# Reshaping a minibinder against a bacterial NlpC/P60 protein

The target was a bacterial protein containing an NlpC/P60 domain. Its site combined exposed loops with a helical stretch rich in aromatic and basic side chains.

Target sequence: MMAAVMIALMAGCSSSPPRDRGWDGAPVFGSASRPDYDAERGEDVVRHALGYVGIPYRYGGNSAETGFDCSGLVWRVYRQATGITLPRDTYGISRTGIAIRSRELAPGDLVFFNTARRPYSHVGIYLGGDRFVHAPSSGGKVSVSRLSNRYWRHRFDGGRRIAF

Starting binder, 85 residues: MQEELEEKFIYLMDKLLKTFAELKEQGYSGGELPQKSEEKMAQVFGAFDELNEETKKKAYKKTKKLAEKYGMEEIFEEIMKEAMS

The predicted pose of the binder on its target:
């Protein structure tokens, strides 16, 4: 209650901020829910994704045996957790499902980033709160990162929910 | 607490700059260096964000000298400009 009052007072000083941003201009993640979200299905996606933490990054990879690139991790997790076969590339995945505002992100949703000077060039799986899991780049591993980290925050391109 | 956090940042920046030097020896340049170092880039930004404003100024000066040693001044300044924005 007190935080809502403070936000309203600060918002009165200038033009309205974007709907998905907090009082400091940063995106707000997962603070609101949508009534049609299936928490059990989302948690299954998260569970499968976390099971791959530590597997090395591999360009073109889509299995624990070969390693993963960012879209290969998402492709594998969604296939195993839901039976849905997503497009294999990040751009194709970015056009799948429905767009989800950052406030409405829920565990299992996809988060996209501009890491290669192209929108939707990197993808991960939102875990809830401030966290997502992804295969970041050559030399790395499947890992959990924070959306509030300035590197990821500055590159955040949006979220998507795959129907399940 | 700030002293330990500053040392962590300097360590991570040194590792990032060393990685850039190694990539440059392999023939990569410009924007390819950060693109191939996403995890280290994120670690540097995270560590910098934990520093208070006074420590950020000290850390910037110290790591600028590291960048000079690696010959990476331009990309270092671009990274720090983003980290401060």
């Amino acid at each position: 209650m007190m935080a809502a009052v403070m936000i309203a007072l600060m918002a009165g000083c200038s033009s309205s901020p974007p709907r998905d941003r907090g009082w400091d201009g940063a995106p707000v993640f997962g603070s609101a829910s949508r009534p049609d979200y299936d928490a059990e299905r989302g948690e299954d996606v998260v569970r499968h994704a976390l099971g791959y933490v530590g597997i090395p990054y591999r360009y073109g990879g889509n299995s624990a045996e070969t390693g993963f690139d960012c879209s290969g991790l998402v492709w594998r997790v969604y296939r195993q957790a839901t039976g849905i076969t997503l497009p294999r590339d990040t751009y194709g995945i970015s056009r799948t499902g429905i767009a989800i505002r950052s406030r409405e992100l829920a565990p299992g949703d996809l988060v996209f980033f501009n890491t290669a000077r192209r929108p939707y060039s990197h993808v991960g799986i939102y875990l809830g709160g401030d966290r997502f899991v992804h295969a970041p780049s050559s030399g790395g591993k499947v890992s959990v990162s924070r959306l509030s980290n300035r590197y990821w925050r500055h590159r955040f391109d949006g979220g998507r929910r795959i129907a399940f | 607490m700030q002293e330990e956090l500053e040392e962590k940042f300097i360590y991570l920046m040194d590792k990032l700059l060393k990685t850039f030097a190694e990539l440059k020896e392999q023939g990569y340049s410009g924007g390819e260096l950060p693109q191939k170092s996403e995890e280290k880039m994120a670690q540097v930004f995270g560590a910098f964000d934990e520093l208070n404003e006074e420590t950020k100024k000290k850390a910037y000066k110290k790591t600028k000298k590291l960048a000079e040693k690696y010959g990476m001044e331009e990309i270092f300044e671009e990274i720090m400009k983003e980290a401060m924005s």

Every structure here was computed, and each change in binding was a model's judgment of the interface, not a measurement. Residues numbered above 100 belong to the target, and the rest to the binder.

Initially, binder helix 3 lay against the target's Tyr151 and Trp152, helix 2 touched Ala116, and helix 5 met Arg150, His154 and Arg155. Each mutant was made from, and compared with, the best design so far, called the baseline.

## Helix 5 and the basic patch

The substitution p.Ala83Leu altered a helix 5 residue whose backbone hydrogen-bonded to Arg150. Predicted affinity rose, and this mutant became the baseline. Leu83 kept that bond, while another backbone bond to Arg150 shifted from Ser85 to Glu82. Leucine may have helped by reseating the helix end.

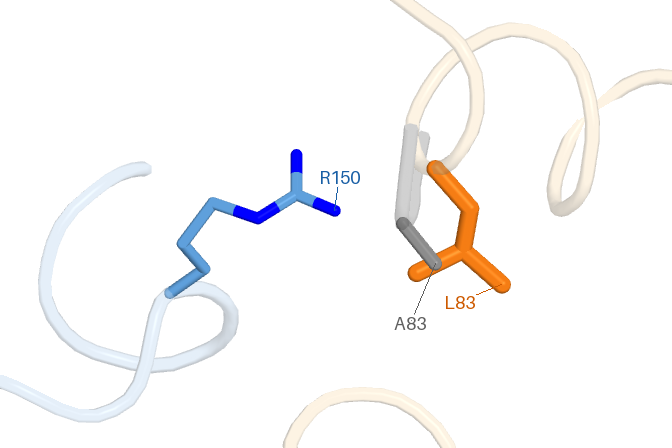
The p.Ala83Leu substitution beside Arg150, with the old side chain gray, the new one orange and the target blue. These views use one predicted model apiece and draw its polar contacts as dashes; only those that persist from model to model count as bonds in the text.

Next, p.Glu39Lys + p.Met41Arg + p.Glu82Met spanned helices 3 and 5. Glu39 had grazed Ser137 and Gly140, and Met41 had rested on Tyr151. Besides its backbone bond, Glu82 had hydrogen-bonded to His154 and formed a salt bridge with Arg155. The mutant was predicted to bind far worse and was dropped. It could not be placed reliably, perhaps because added positive charge suited this basic site poorly.

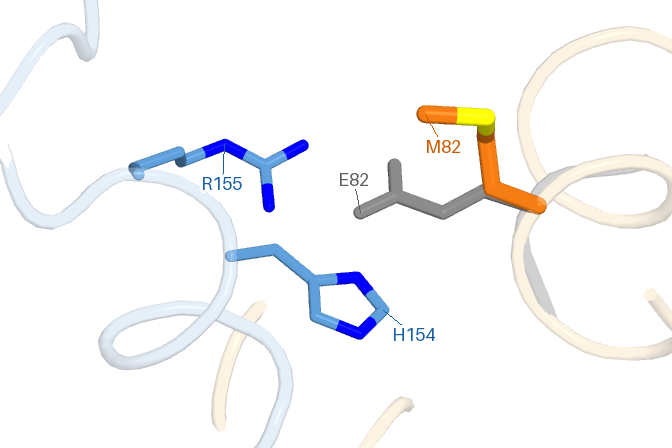
The p.Glu82Met substitution overlaid on the baseline pose, near His154 and Arg155.

In p.Gln35Glu + p.Phe45Ala + p.Asp49Val + p.Glu82Tyr, Glu82 changed alongside Gln35, which had touched Ala116. On helix 3, Phe45 had lain against Arg150 and Tyr151, and Asp49 had paired with Arg150. Predicted affinity fell steeply, so the baseline stood. No convincing complex emerged, plausibly because the salt bridges and aromatic packing were removed together.

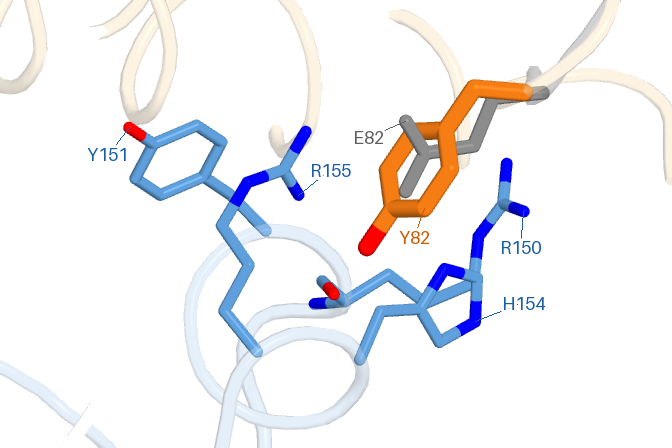
The p.Glu82Tyr substitution on the baseline pose, with Arg150, Tyr151, His154 and Arg155.

The mutant p.Lys36Arg + p.Glu78Arg + p.Glu82Asp + p.Leu83Phe replaced both helix 5 residues bonded to Arg150. Lys36 had brushed Ser137 and Ser138, and Glu78 had formed a salt bridge with Arg117. The set was expected to hurt badly and was discarded. Its binding mode was uncertain, though Arg78 might have repelled Arg117, and the shorter Asp82 might have missed its partners.

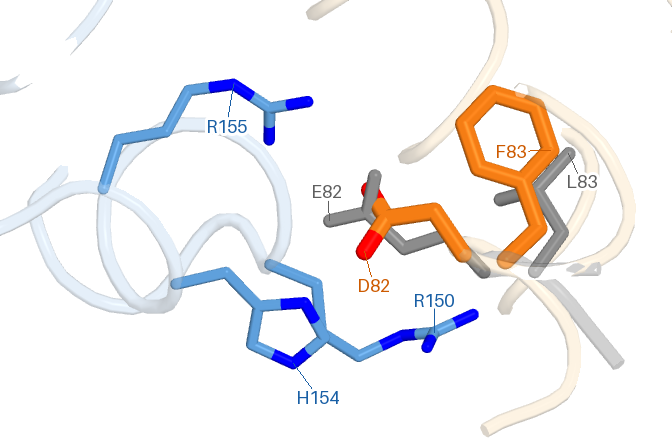
The p.Glu82Asp + p.Leu83Phe pair on the baseline pose, beside Arg150, His154 and Arg155.

## The aromatic patch and the binder's tail

In p.Glu22Lys + p.Glu38Pro + p.Ala42Glu + p.Leu51Ile, only the helix 3 positions had held steady contacts. Glu38 had hydrogen-bonded to Thr115 and touched Ser137 and Trp152. Ala42 had sat against Tyr151 and Trp152, its backbone bonded to Asn149. This mutant was predicted to bind better, and all four substitutions were carried forward.

Pro38 now nestled against Ser137 and Tyr151, while Glu42 kept the backbone bond and added hydrogen bonds to Ser145 and Trp152. Proline often suits a helix's first turn, and a carboxylate can accept bonds from hydroxyl and indole groups. Either could have contributed, but neither was tested alone.

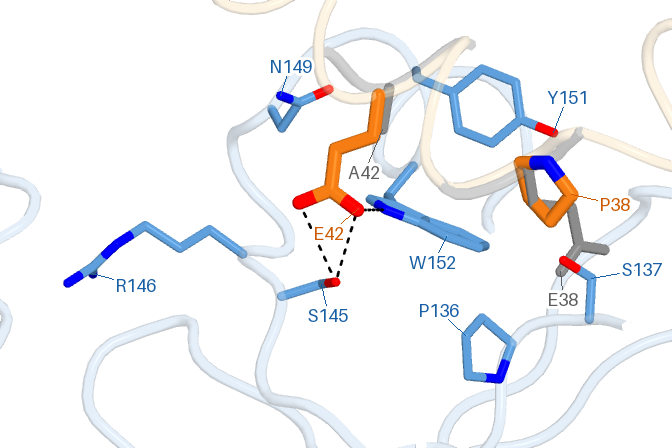
The p.Glu38Pro + p.Ala42Glu pair among Ser137, Ser145, Asn149, Tyr151 and Trp152.

At the C-terminus, p.Ser85Gly trimmed a residue that had only skimmed Arg150. It was predicted to be neutral and was not kept. Gly85 made no lasting contact, suggesting that the serine had offered little.

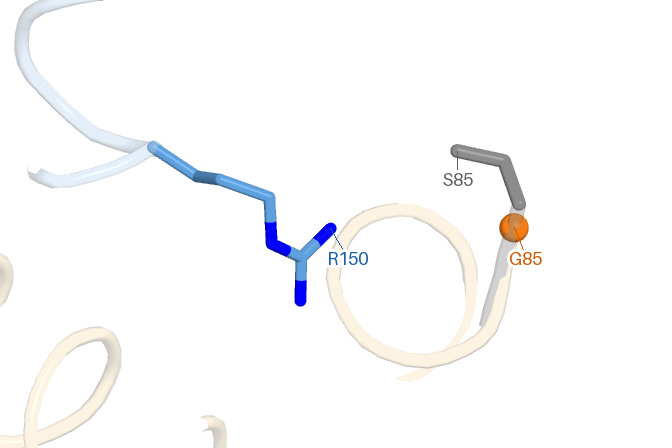
The p.Ser85Gly substitution near Arg150.

## Around the start of helix 3

In the loop preceding helix 3, p.Ser37Arg replaced a serine with no steady target partner. Predicted affinity dropped sharply, and the baseline retained serine. The model found no dependable arrangement, and the contacts did not explain the loss.

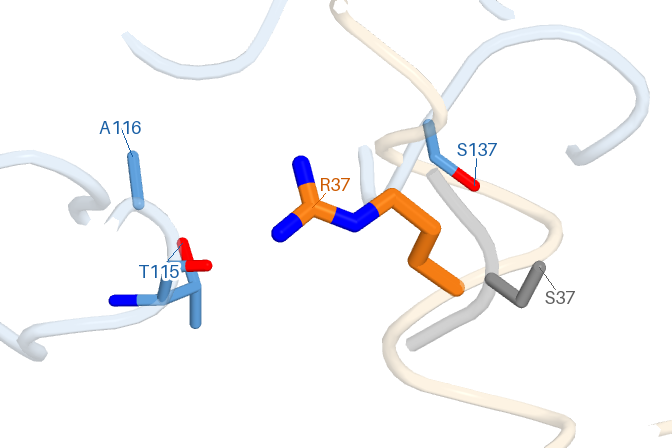
The p.Ser37Arg substitution on the baseline pose, with Thr115, Ala116 and Ser137.

Then came p.Gln35His + p.Pro38Phe + p.Glu39Asp + p.Glu42Ala. Gln35 had touched Ala116, Pro38 had met Ser137 and Tyr151, Glu39 had leaned on Pro136, and Glu42 had bonded to Ser145 and Trp152. The combination was predicted to be strongly deleterious and was rejected. His35 gained a bond to the Thr115 backbone, and Phe38 spread across a surface including His122, Pro136 and Trp152, but Ala42 lacked glutamate's side-chain bonds. Broader packing apparently could not make up for what was lost.

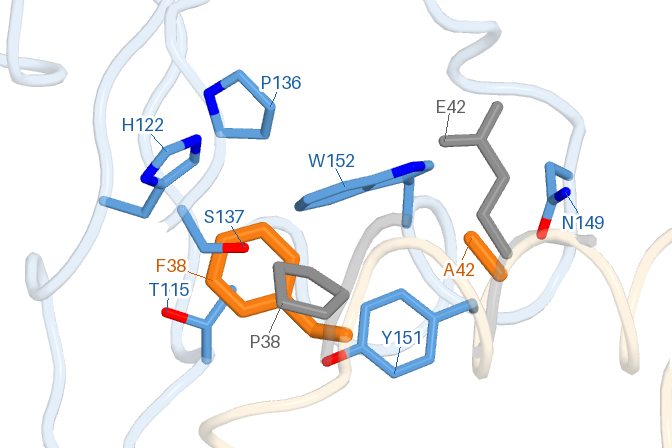
The p.Pro38Phe + p.Glu42Ala pair with Thr115, His122, Pro136, Tyr151 and Trp152.

In p.Thr19Ser + p.Glu39Asp + p.Gln43Glu, only Glu39, against Pro136, had consistently touched the target. Predicted affinity hardly moved, leaving the baseline in place. Asp39 merely grazed Ser137 and Gly140, and the others remained out of contact, so the Pro136 packing seemed dispensable here.

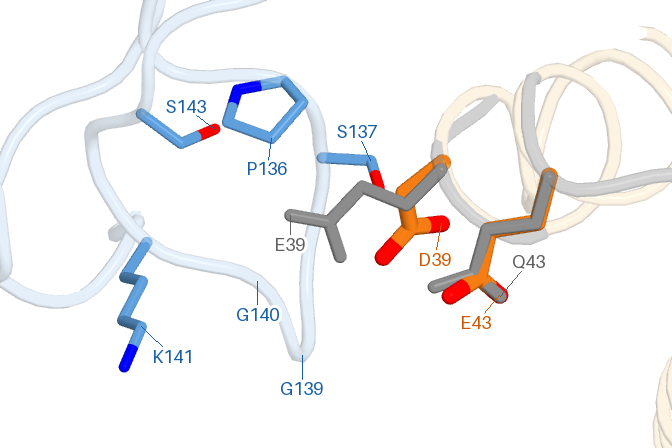
The p.Glu39Asp + p.Gln43Glu pair with Pro136, Ser137, Gly140 and Lys141.

On helix 2, p.Gly30Asp + p.Pro34Arg + p.Gln35Ala changed a noncontacting glycine, a proline just reaching Tyr151 and the glutamine on Ala116. The set was expected to make little difference and was not adopted. Ala35 still met Ala116, suggesting that a small side chain sufficed. Arg34 approached the similarly charged Arg117 without an evident net cost.

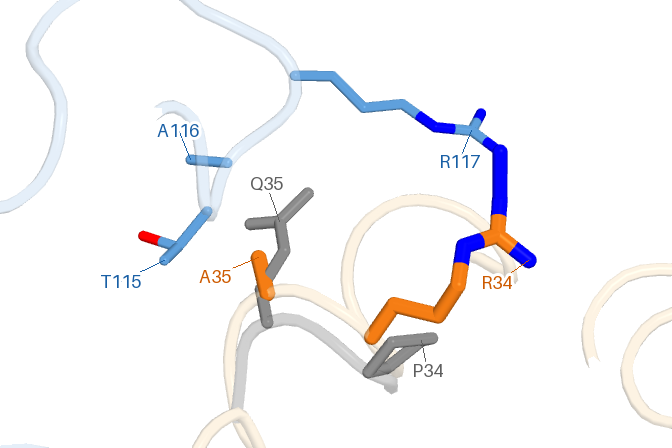
The p.Pro34Arg + p.Gln35Ala pair beside Thr115, Ala116 and Arg117.

## The surface around Arg150 and Tyr151

The mutant p.Met41His + p.Phe45Ile + p.Glu82Pro changed two hydrophobic neighbors of Tyr151 and the glutamate holding His154 and Arg155. It was predicted to bind much worse and was set aside. No trustworthy complex resulted. Poorer aromatic packing, a missing salt bridge or proline distorting helix 5 could each have been responsible.

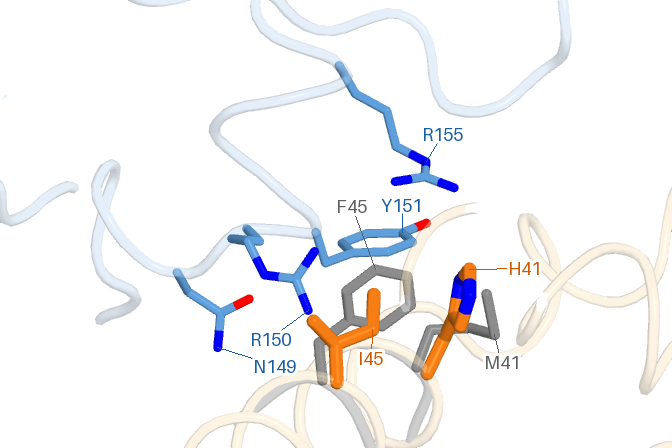
The p.Met41His + p.Phe45Ile pair on the baseline pose, with Asn149, Arg150, Tyr151 and Arg155.

With p.Leu83Thr, a residue bonded through its backbone to Arg150 changed alone. Predicted affinity fell, so leucine stayed. Thr83 scarcely reached Arg150, and the backbone bond from Glu82 reverted to Ser85. This reversal supported the idea that leucine positioned the helix end better than small alanine or polar, beta-branched threonine.

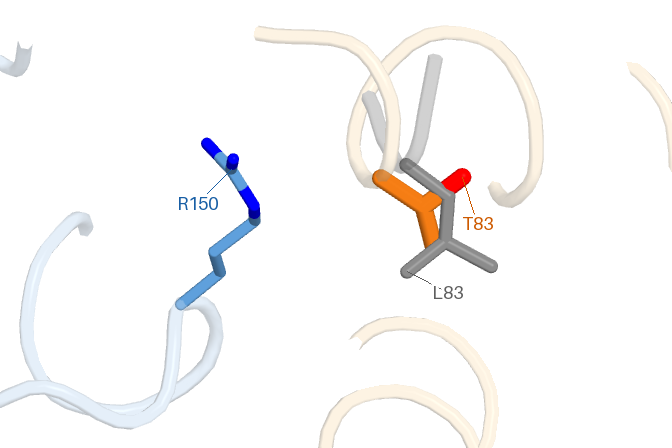
The p.Leu83Thr substitution beside Arg150, with the baseline binder overlaid on the mutant's pose.

In p.Gln35Tyr + p.Glu42Ala + p.Asp49Glu, Gln35 had contacted Ala116, Glu42 had bonded to Ser145 and Trp152, and Asp49 had paired with Arg150. The changes were expected to hurt greatly, and none was kept. Tyr35 additionally reached Arg117, but Ala42 lost the side-chain bonds, and Glu49 traded the salt bridge for a bond to the Arg150 backbone. Either loss might have outweighed the extra packing.

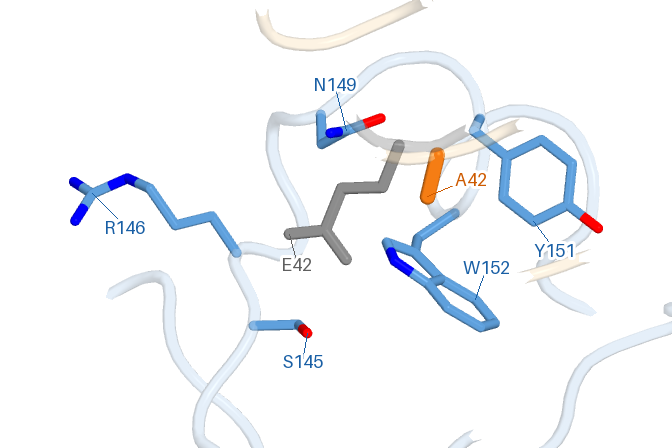
The p.Glu42Ala substitution among Ser145, Asn149, Tyr151 and Trp152.

## The Ser137 loop and the length of helix 3

The mutant p.Pro34Arg + p.Ser37Arg + p.Glu39Asp combined substitutions seen earlier. Pro34 had brushed Tyr151, Ser37 had lacked a steady partner, and Glu39 had rested on Pro136. Predicted affinity rose, making this the baseline.

Arg37 hydrogen-bonded to the backbone of Ser138 and Gly139, while Asp39 touched Pro136 and bonded to Ser137. Arg34 again lay near Arg117. Arginine is well suited to donating bonds to exposed loop carbonyls, yet Arg37 alone had been strongly deleterious in the model, and its companions had appeared in neutral mutants. One or both presumably let it settle against the loop.

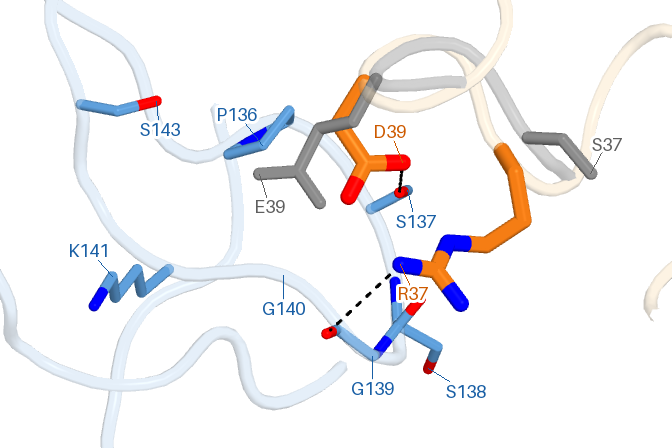
The p.Ser37Arg + p.Glu39Asp pair along Pro136, Ser137, Ser138 and Gly139.

Farther along helix 3, p.Asp49Thr removed the carboxylate paired with Arg150. This alone was predicted to be highly deleterious, and aspartate remained. The binder had no well-defined placement, suggesting that the salt bridge had been an anchor.

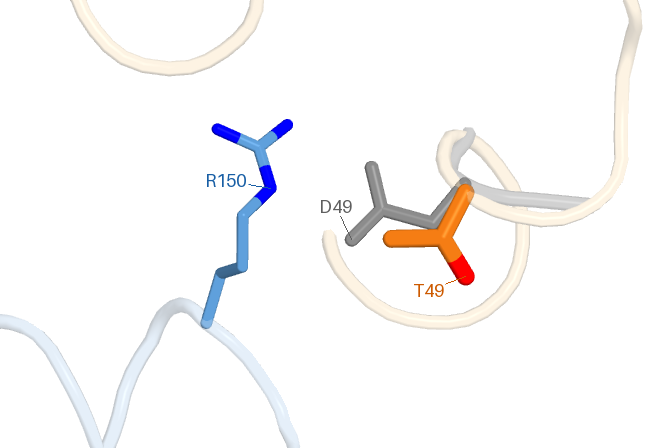
The p.Asp49Thr substitution on the baseline pose, beside Arg150.

In p.Arg37Asn + p.Glu42Asp + p.Gly46Asn + p.Glu82Leu, Gly46 had only grazed Asn149. Arg37 had held the loop backbone, Glu42 had engaged Ser145 and Trp152, and Glu82 had held His154 and Arg155. Predicted affinity plunged, leaving the baseline unchanged. The complex was unresolved, possibly because shorter or nonpolar side chains weakened several polar attachments at once.

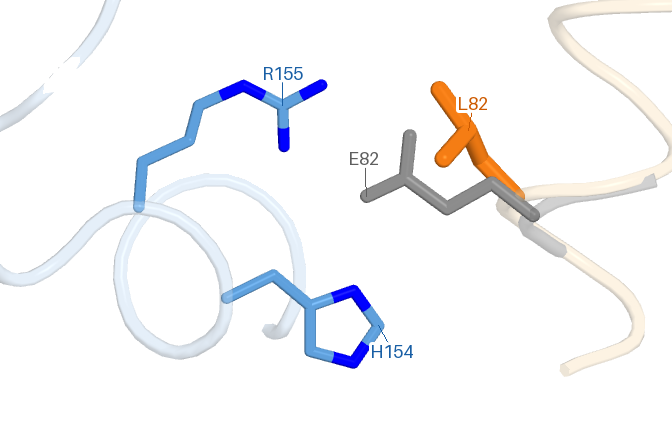
The p.Glu82Leu substitution on the baseline pose, near His154 and Arg155.

The mutant p.Lys36Phe + p.Arg37Leu + p.Pro38Leu + p.Glu42Thr again altered the partners of Ser138, Gly139 and Ser145. In addition, the Lys36 backbone had bonded to Ser137, and Pro38 had fitted against Ser137, Tyr151 and Trp152. It was predicted to bind far worse and was not retained. No reliable geometry emerged, but leucine could not have supplied arginine's side-chain bonds, and threonine probably lacked glutamate's reach.

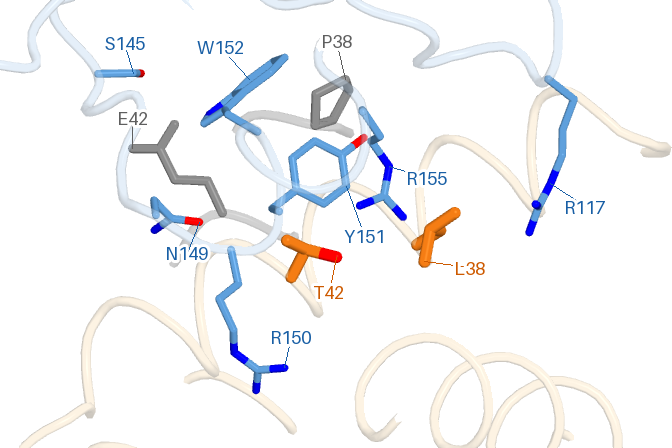
The p.Pro38Leu + p.Glu42Thr pair on the baseline pose, with Ser145, Asn149, Tyr151 and Trp152.

## The whole interface

The best design carried p.Glu22Lys + p.Pro34Arg + p.Ser37Arg + p.Glu38Pro + p.Glu39Asp + p.Ala42Glu + p.Leu51Ile + p.Ala83Leu. It was predicted to bind far better than the starting binder, through a confidently modelled interface.

Final sequence: MQEELEEKFIYLMDKLLKTFAKLKEQGYSGGELRQKRPDKMEQVFGAFDEINEETKKKAYKKTKKLAEKYGMEEIFEEIMKELMS

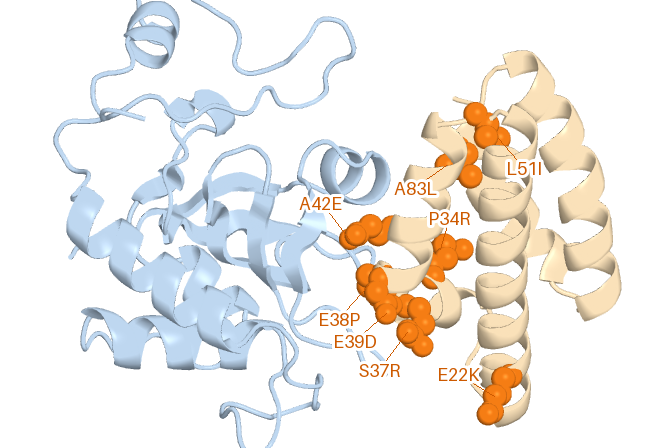
The final complex, with the target pale blue, the binder pale orange and side chains differing from the start as orange spheres.

The predictions favored hydrophobic packing on the target's Tyr151 and Trp152, surrounded by well-placed acids. Binder Pro38, Met41 and Phe45 supplied the packing. Glu42 engaged Ser145 and Trp152, Asp49 paired with Arg150, and Glu82 held His154 and Arg155. Single substitutions directly supported aspartate at 49 and leucine at 83, whereas the case for the others rested on contacts and combined changes. At the target's Ser137 loop, Arg37 was favored only in the company of Arg34 and Asp39.

The predictions argued against mutants that removed or resized the acids at 42, 49 and 82, replaced Met41 or Phe45, or put bulky hydrophobic residues at 36 to 38. Charge and reach that matched a specific target partner appeared to count for more than additional packing.